Antibody variants against an IS150 InsJ-like helix-turn-helix protein

The target was the insertion element IS150 protein InsJ-like helix-turn-helix domain-containing protein from Lachnospiraceae.

Target sequence: MSRKSKIDAVKKVEIVEQYLNGELSQKGAAKMCGVNKRSVQDWIRIYKTDGPESLLSPKTNKRYSKELKLQAVHAYLSGEGSLDEICVKFGIRQHSQLSSWIKAYNEGKN

Starting antibody Fv, with heavy chain (HC) and light chain (LC) each numbered sequentially: VH: QVQLQESGPGLVKPSQTLSLTCSFSGFSSSTNSLGAGWIRQPSGKGLEWLAHILLFGGTFYNPSLKSRLTISKDTSKNQVSLKITSVTAADTAVYFCAHDGDNNNVLDYWGQGTLVTVSS VL: DIQMTQSTSSLSASVGDRVTITCRASQSIDDELNWYQQKPGKAVKLLIYYADNLQSGVPSRFSGSGSGTDYTLTISSLQQEDFATYFCQQAEGMRFTFGQGTKLEIK

Co-folded model of the target and the binder:
């Protein structure tokens, strides 16, 4: 298990919440934390998708990579579970998201 | 395609509560959601952001209106709702809902808007 | 809050013209700037995001440019369906702020 902590997770949550309350810009948050703006944008996306606890537990990634989407689609099509069961297994918030990925895969897109 | 449709009362009397609903349909695999929000536009004026609700349920409000606003969602109905209490003529506007997609603070899909008039 | 200014409220043009609409931010926003098209009774349409990225399904005659505080939307050859109101919006801060709009009218 690798430990990389340049910014305290509680500080990340505080900064994102200041941004969401309009007290900071993305650039202002990046300056305050000494990070590039892309790092702040990643924190905001994670927070918006999965809430503050997702920043406190950085190993939990709720962003849906193309690889994760494909794995979830293949698991469903292989009969490994219902839509709900696959969503729980892969950490997918809405089974309608999985349904749309399955539709796109069947239409030859992903 | 994500499609959004606002519905509202059309006419509301002063001091009453304005209730608006946004219905979502048309998801695809290329469309993720960070949340949804409400924006209003008084006749001949600019756009004013009101509130956002995030996918996990967190809520954020325009602080100038925060005490009067409540945003909520019903995931079983694919709906997002906004309530504005104690309305006045200043709340007369076209009300839009909009989708906050994969790109932060990019409103990739909007409804067509619903006019709400506050009149005695 | 970051204020957005569209100094031109109304602009007249003919089909086929090259049209430029400008937007200025009260502070540098590092290309965090979006453009929208608004027609009465229709859903607002995203055209350009993050200064110069064309949204899927938007005709290639639309383009965005600029940096820092000054941004432009260009329509290279105006079509009949392009007569509308255009808004810029900053994406740098959470409190969504919009320009006042520029109404593009037929000459």
């Amino acid at each position: 298990m690798s430990r990389k902590s340049k910014i305290d997770a509680v500080k990340k949550v505080e900064i994102v919440e200041q941004y969401l309350n309009g007290e900071l810009s993305q650039k202002g948050a990046a300056k305050m934390c000494g990070v590039n703006k892309r790092s702040v944008q990643d924190w905001i996306r994670i927070y918006k998708t999965d809430g503050p606890e997702s920043l406190l537990s950085p190993k939990t990634n709720k962003r849906y990579s193309k690889e994760l989407k494909l794995q979830a689609v293949h698991a469903y099509l292989s009969g490994e579970g219902s839509l709900d069961e696959i969503c729980v297994k892969f950490g997918i918030r809405q089974h309608s998201q999985l349904s749309s990925w399955i539709k796109a895969y069947n239409e030859g897109k992903n | 395609q994500v499609q959004l449709q606002e519905s509202g009362p059309g006419l509301v009397k002063p001091s009453q509560t304005l209730s608006l609903t946004c219905s979502f349909s048309g998801f695809s695999s290329s469309t993720n959601s960070l949340g949804a929000g409400w924006i209003r536009q008084p006749s001949g004026k600019g756009l004013e952001w009101l509130a956002h609700i995030l996918l996990f349920g967190g809520t954020f409000y325009n602080p100038s209106l925060k005490s009067r606003l409540t945003i909520s969602k019903d995931t079983s109905k694919n709906q997002v709702s906004l309530k504005i209490t104690s309305v006045t003529a200043a709340d007369t506007a076209v009300y839009f809902c909009a989708h906050d997609g994969d790109n932060n603070n990019v409103l990739d899909y909007w409804g067509q808007g619903t006019l709400v008039t506050v009149s005695s | 809050d970051i204020q957005m200014t569209q100094s031109t409220s109304s602009l007249s043009a003919s089909v086929g013209d090259r049209v430029t609409i400008t937007c200025r931010a009260s502070q540098s926003i590092d290309d965090e700037l979006n453009w929208y098209q608004q027609k009465p009774g229709k859903a607002v349409k995203l055209l350009i995001y993050y200064a110069d990225n064309l949204q899927s399904g938007v005709p290639s005659r639309f383009s965005g440019s600029g940096s820092g505080t000054d941004y432009t939307l260009t329509i290279s050859s105006l079509q009949q369906e392009d007569f509308a109101t255009y808004f810029c919006q900053q994406a740098e801060g959470m409190r969504f702020t919009f320009g006042q709009g520029t109404k593009l009218e037929i000459k």

All structures and effects on binding described here were predicted by a model, and none was measured in a laboratory.

1. HC F56I, in CDR-H2, ranked about level with the starting design, which remained the template, the best design so far. HC Phe56 had rested against target Tyr47, Asp50, Gly51 and Pro52, whereas isoleucine lay against target Lys48 and Thr49 in a shifted pose. HC Leu55 lost its packing with target Thr49, and LC Glu92 its hydrogen bond to target Ser25. The smaller hydrophobic residue apparently found enough alternative contact to compensate.

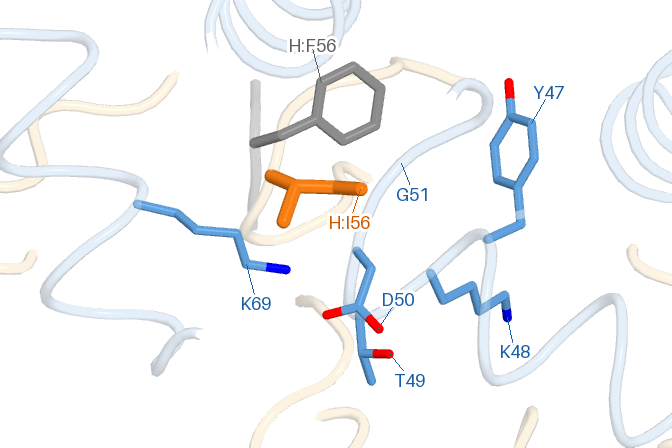
HC F56I near target Tyr47 to Gly51, with the old binder laid onto the new pose, the old side chain gray, the new one orange and target residues blue. Only one of the repeated predictions is pictured each time, with dashes for its possible hydrogen bonds; the text counts only contacts that most of the models share.

2. LC M94L, in CDR-L3, was disfavored by the calculation and set aside. Methionine had packed against Tyr19 and Leu20 in a target helix, but the leucine variant could not be placed with confidence. Both residues are hydrophobic, so the difference may have been one of shape, with a flexible, unbranched chain fitting this surface more easily.

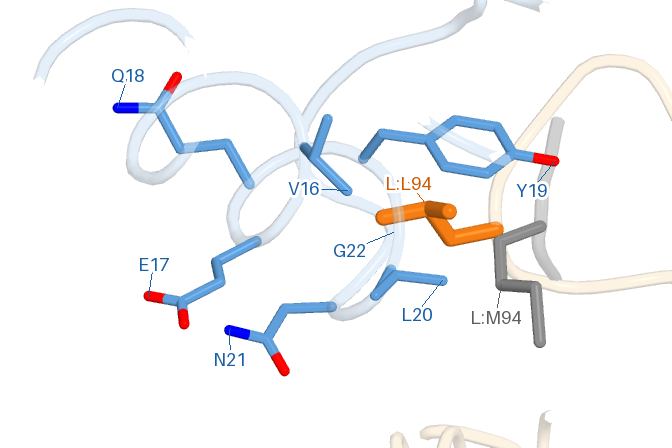
LC M94L laid onto the earlier pose, beside target Tyr19, Leu20 and their neighbors.

3. HC S28G, in CDR-H1, was predicted to be harmless but no improvement, so the template stayed. Neither serine nor glycine kept a steady contact with the target. Although the pose moved, the serine side chain seemed dispensable.

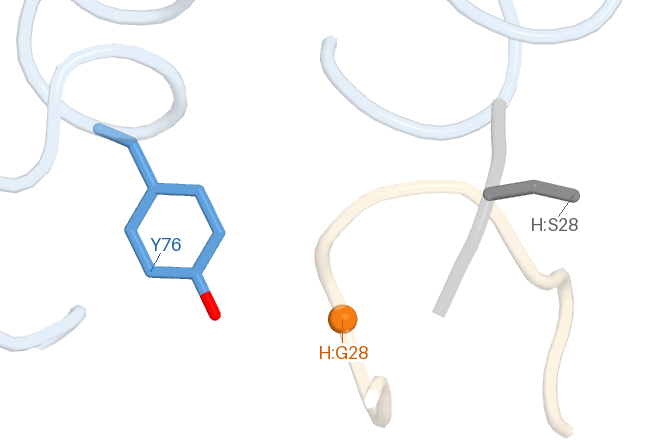
HC S28G with target Tyr76, the old binder laid onto the new pose.

4. HC N104P, in CDR-H3, outperformed the template in silico and replaced it. Asparagine had hydrogen-bonded to target Tyr19 and Lys48, while proline packed against target Ile44 and Arg45. The pose shifted, bringing HC Asn105 against target Tyr19 and giving LC Asp30 packing and a hydrogen bond with target Ser25. LC Asp30 and LC Glu32 gave up their salt bridges to target Lys37, and LC Glu32 also stopped packing there. Proline offers a nonpolar ring and restricts the backbone, and either property could have favored this new seating on the helix.

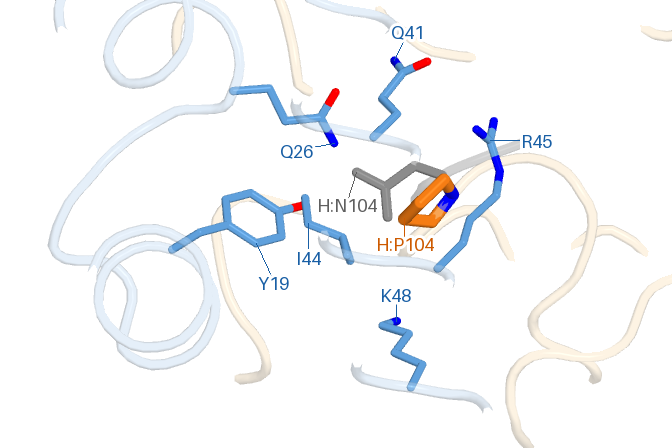
HC N104P among target Tyr19, Ile44, Arg45 and Lys48.

5. LC E32H, in CDR-L1, ranked far worse than the new template and was dropped. In that template, glutamate hydrogen-bonded to target Tyr19 and the backbone of target Gln26, while lying against target Ser25 and Gln26. No reliable complex emerged with histidine. Its bulkier, mostly neutral ring probably could not reproduce the hydrogen bonds of a carboxylate.

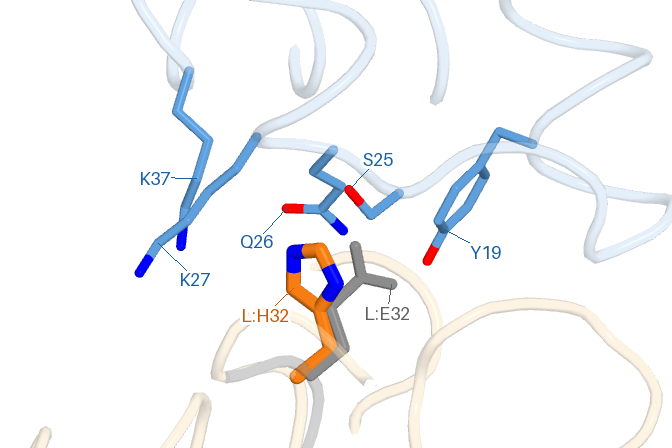
LC E32H laid onto the earlier pose, near target Tyr19, Ser25, Gln26 and Lys27.

6. With LC D31K, also in CDR-L1, the modelled interaction got weaker, and aspartate was retained. It had packed against target Lys27 and formed a salt bridge with it. The variant's placement was uncertain, but reversing the charge would plausibly have turned that attraction into repulsion between lysines.

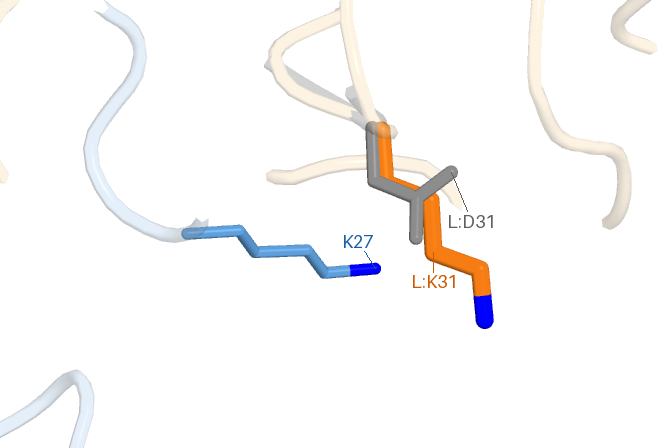
LC D31K laid onto the earlier pose, beside target Lys27.

7. HC S30T, in CDR-H1, left the ranking essentially unchanged and was not carried forward. Serine had touched target Gln71 and made a backbone hydrogen bond to it. Threonine, larger by a methyl group, held no lasting contact, while LC Glu92 gained a hydrogen bond to the backbone of target Ser25. Either these changes offset each other or the lost contact mattered little.

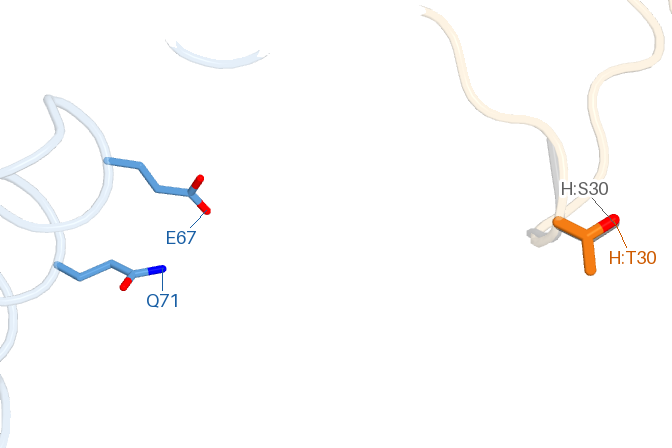
HC S30T with target Glu67 and Gln71.

8. The calculation strongly disfavored LC Y50Q, in CDR-L2, and the template kept its tyrosine. That residue had hydrogen-bonded to target Gln26, whereas the variant had no dependable pose. Glutamine can also form hydrogen bonds, so the reach and rigidity of the aromatic side chain probably mattered as well.

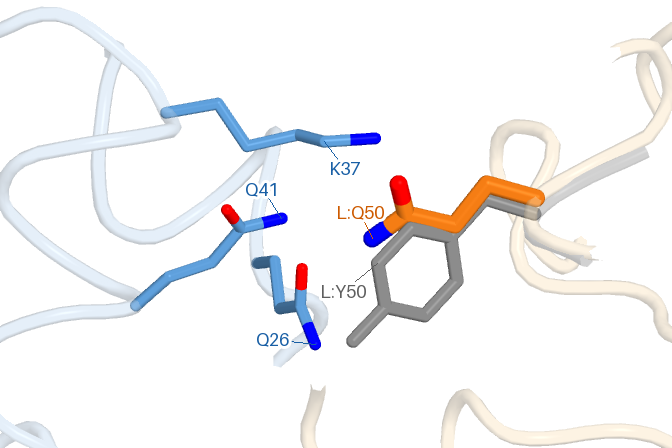
LC Y50Q laid onto the earlier pose, near target Gln26, Lys37 and Gln41.

9. HC D100Y, in CDR-H3, was predicted to be very harmful and was discarded. Aspartate had formed a salt bridge with target Lys48, and with tyrosine the model found no convincing arrangement. The mutation removed the lysine's charge partner and may also have crowded the loops gathered around it.

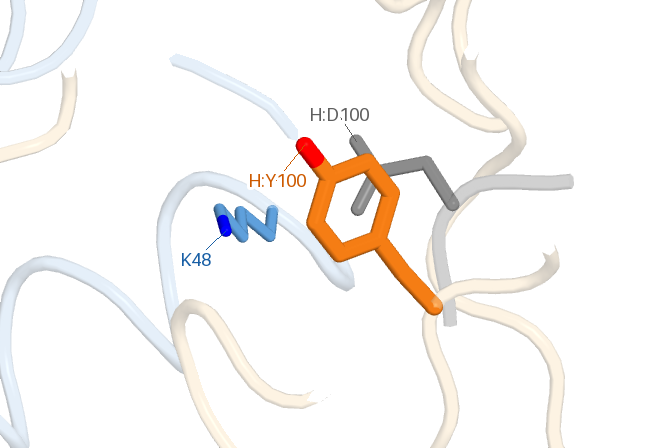
HC D100Y beside target Lys48.

10. LC E32N underperformed by a wide margin in silico, leaving the template as it was. The variant could not be positioned reliably, so nothing could be identified in place of glutamate's contacts with target Tyr19, Ser25 and Gln26. Asparagine is polar but shorter and uncharged. Together with the histidine result, this suggested a need for glutamate's reach, its charge or both.

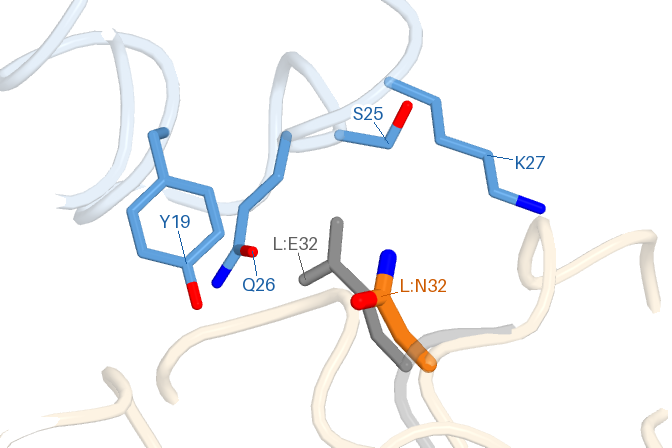
LC E32N laid onto the earlier pose, near target Tyr19, Ser25, Gln26 and Lys27.

11. HC L54F, in CDR-H2, made the modelled interaction much weaker and was not kept. Leucine had nestled against target Tyr47 and Lys48, while phenylalanine left the binding mode unresolved. Hydrophobic character was preserved, so the large, flat ring may simply have fitted the space poorly.

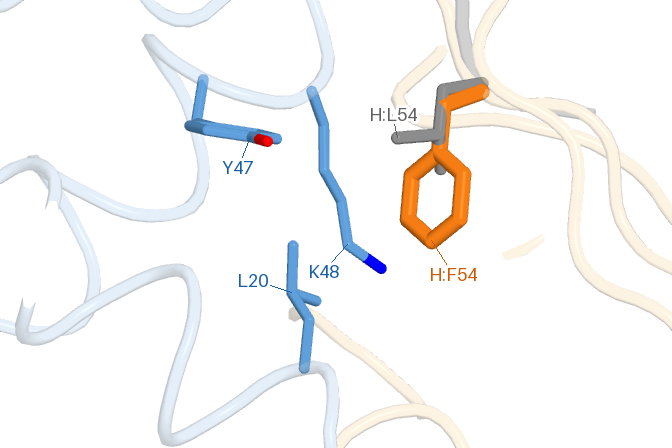
HC L54F laid onto the earlier pose, with target Leu20, Tyr47 and Lys48.

12. HC L54I ranked far worse too, and leucine stayed. No trustworthy pose was obtained to compare with leucine's packing against target Tyr47 and Lys48. Isoleucine is the same size as leucine but branches closer to the backbone. Excess bulk therefore could not explain both mutations here, and a requirement for leucine's particular shape was the likelier reading.

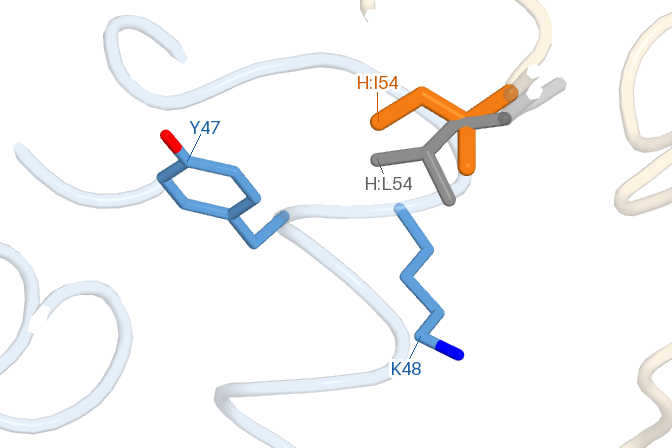
HC L54I laid onto the earlier pose, with target Tyr47 and Lys48.

13. HC P104E, in CDR-H3, was heavily disfavored by the calculation, so proline was retained. Its ring had lain against target Ile44 and Arg45, whereas glutamate gave no well-defined complex. An acid near an arginine might look attractive, but proline outranked both glutamate and asparagine. This pointed to nonpolar packing or loop geometry as the position's main contribution.

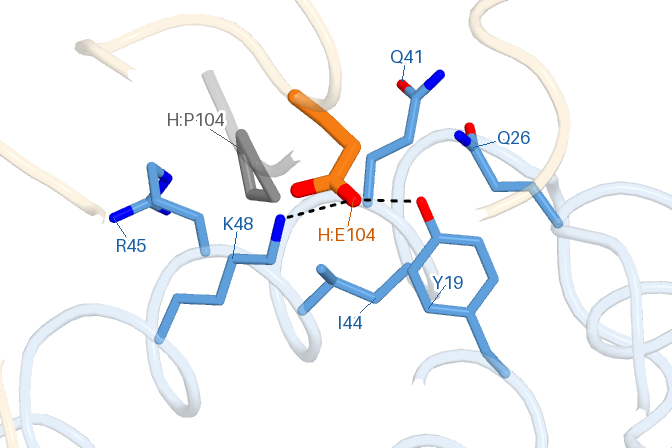
HC P104E among target Tyr19, Ile44, Arg45 and Lys48.

14. HC S29H, in CDR-H1, performed about as well as the template in silico and did not replace it. Serine had packed against target Glu67, and histidine made no persistent contact. As at the neighboring HC positions 28 and 30, the side chain appeared to contribute little.

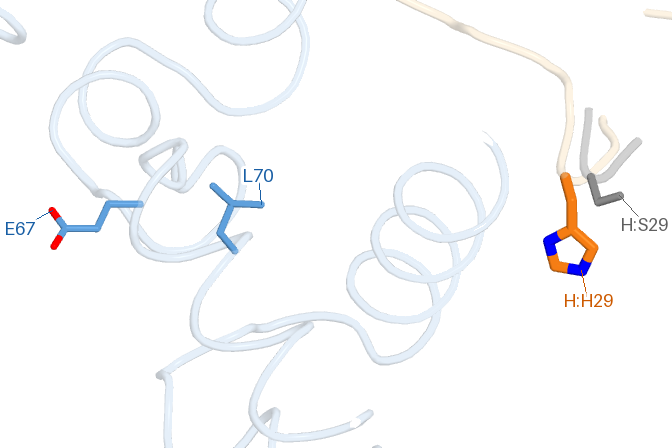
HC S29H with target Glu67 and Leu70.

15. With LC E92L, in CDR-L3, the modelled interaction got much stronger, and this variant became the template. Glutamate had formed hydrogen bonds and a salt bridge to target Lys37 in the starting design, but in the template carrying HC Pro104 it only packed against target Ser25. Leucine covered both Gly22 and Ser25 in that target loop. Elsewhere, salt bridges appeared from HC Asp102 to target Arg45 and from LC Asp30 to target Lys27. LC Tyr50 gained packing with target Gln26, while LC Ala91 lost a backbone hydrogen bond to target Tyr19. Replacing an unpaired charge with a nonpolar group probably made it easier to exclude water and let the surrounding loops settle.

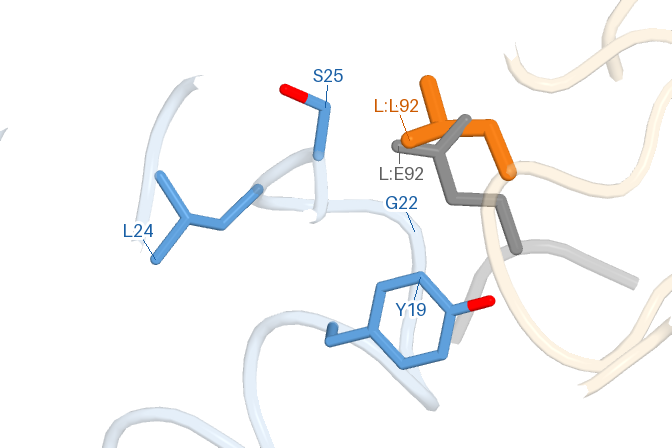
LC E92L near target Tyr19, Gly22, Leu24 and Ser25.

16. LC Y50K, in CDR-L2, was predicted to be harmful and was left out. Tyrosine had both packed against and hydrogen-bonded to target Gln26. Lysine only grazed target Tyr19 and Gln26, and LC Glu32 lost its own packing with that glutamine. As in the Y50Q trial, a flexible polar chain seemed a poor substitute for the ring and its hydroxyl.

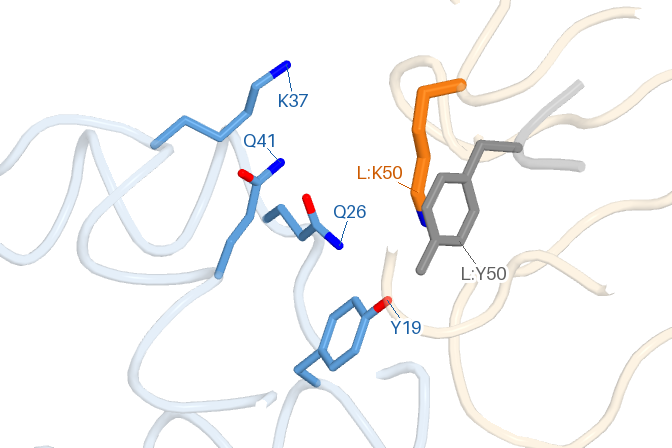
LC Y50K with target Tyr19, Gln26, Lys37 and Gln41.

17. HC D102N, in CDR-H3, ranked about the same as the template, which kept aspartate. The backbone hydrogen bond to target Arg45 survived, and the salt bridge to that arginine became an ordinary hydrogen bond. A neutral amide of similar shape apparently served as well as the charge.

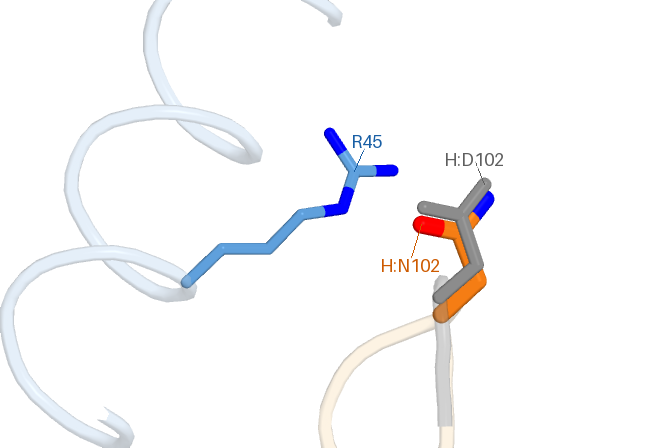
HC D102N beside target Arg45.

18. HC D100E, in CDR-H3, was favored by the calculation and was adopted. Glutamate preserved the salt bridge to target Lys48 and also packed against it, while HC Asp102 gained packing with target Arg45. The extra methylene presumably added contact while retaining the negative charge that tyrosine had lacked.

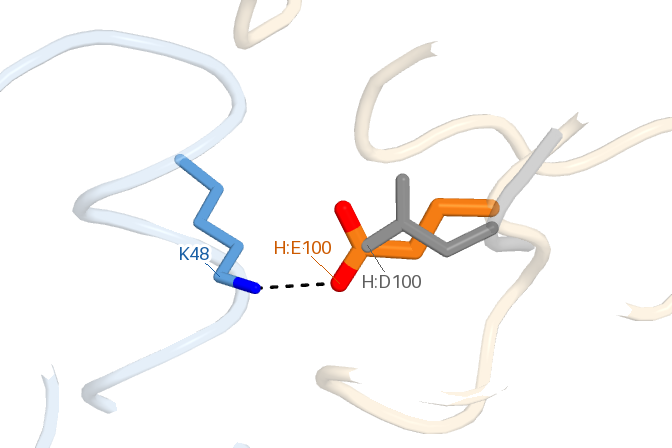
HC D100E beside target Lys48, the old binder laid onto the new pose.

The best design overall combined HC N104P, LC E92L and HC D100E. It ranked far better than the start, and its interface was predicted with confidence.

Final design: VH: QVQLQESGPGLVKPSQTLSLTCSFSGFSSSTNSLGAGWIRQPSGKGLEWLAHILLFGGTFYNPSLKSRLTISKDTSKNQVSLKITSVTAADTAVYFCAHEGDNPNVLDYWGQGTLVTVSS VL: DIQMTQSTSSLSASVGDRVTITCRASQSIDDELNWYQQKPGKAVKLLIYYADNLQSGVPSRFSGSGSGTDYTLTISSLQQEDFATYFCQQALGMRFTFGQGTKLEIK

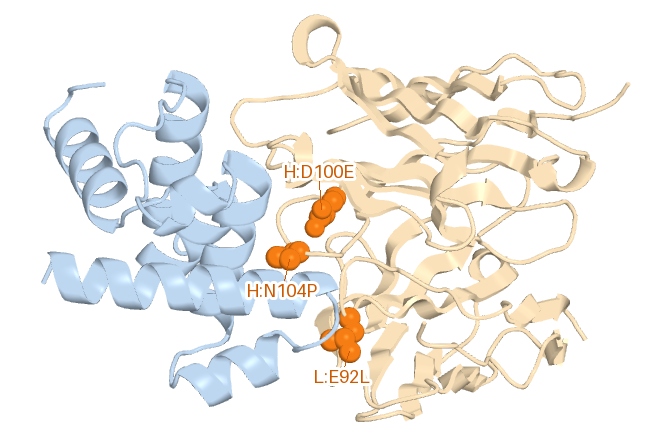
The whole final complex, with the target pale blue, the binder pale orange and the side chains that differ from the start as orange spheres.

The predictions favored a binder that held two regions of this target. The first, from target Ile44 to Pro52, was covered by the heavy chain and centered on target Lys48. That lysine was best met by an acid at HC 100, preferably glutamate, and by leucine at HC 54. Proline was preferred at HC 104, against target Ile44. There was more latitude at HC 102, where aspartate or asparagine could engage target Arg45, and at HC 56, which accepted phenylalanine or isoleucine. HC Leu34, Leu55 and Asn105 also contacted this region, although no alternatives were tried.

The second region, from target Tyr19 to Lys27, was held mainly by the light chain. Here the predictions favored leucine at LC 92 over target Gly22 and Ser25, methionine at LC 94 against target Leu20, and an acid at LC 31 facing target Lys27, alongside LC Asp30. Target Gln26 was best served by glutamate at LC 32 and tyrosine at LC 50.

The changes to avoid, according to the calculation, were bulky neutral or basic residues in place of acids paired with target lysines, polar replacements for HC Pro104 or LC Leu92, loss of the LC Glu32 carboxylate, and flexible substitutes for LC Tyr50. Even conservative hydrophobic swaps were disfavored at HC 54 and LC 94, whereas the mutations tried at HC 28 to 30 made little predicted difference.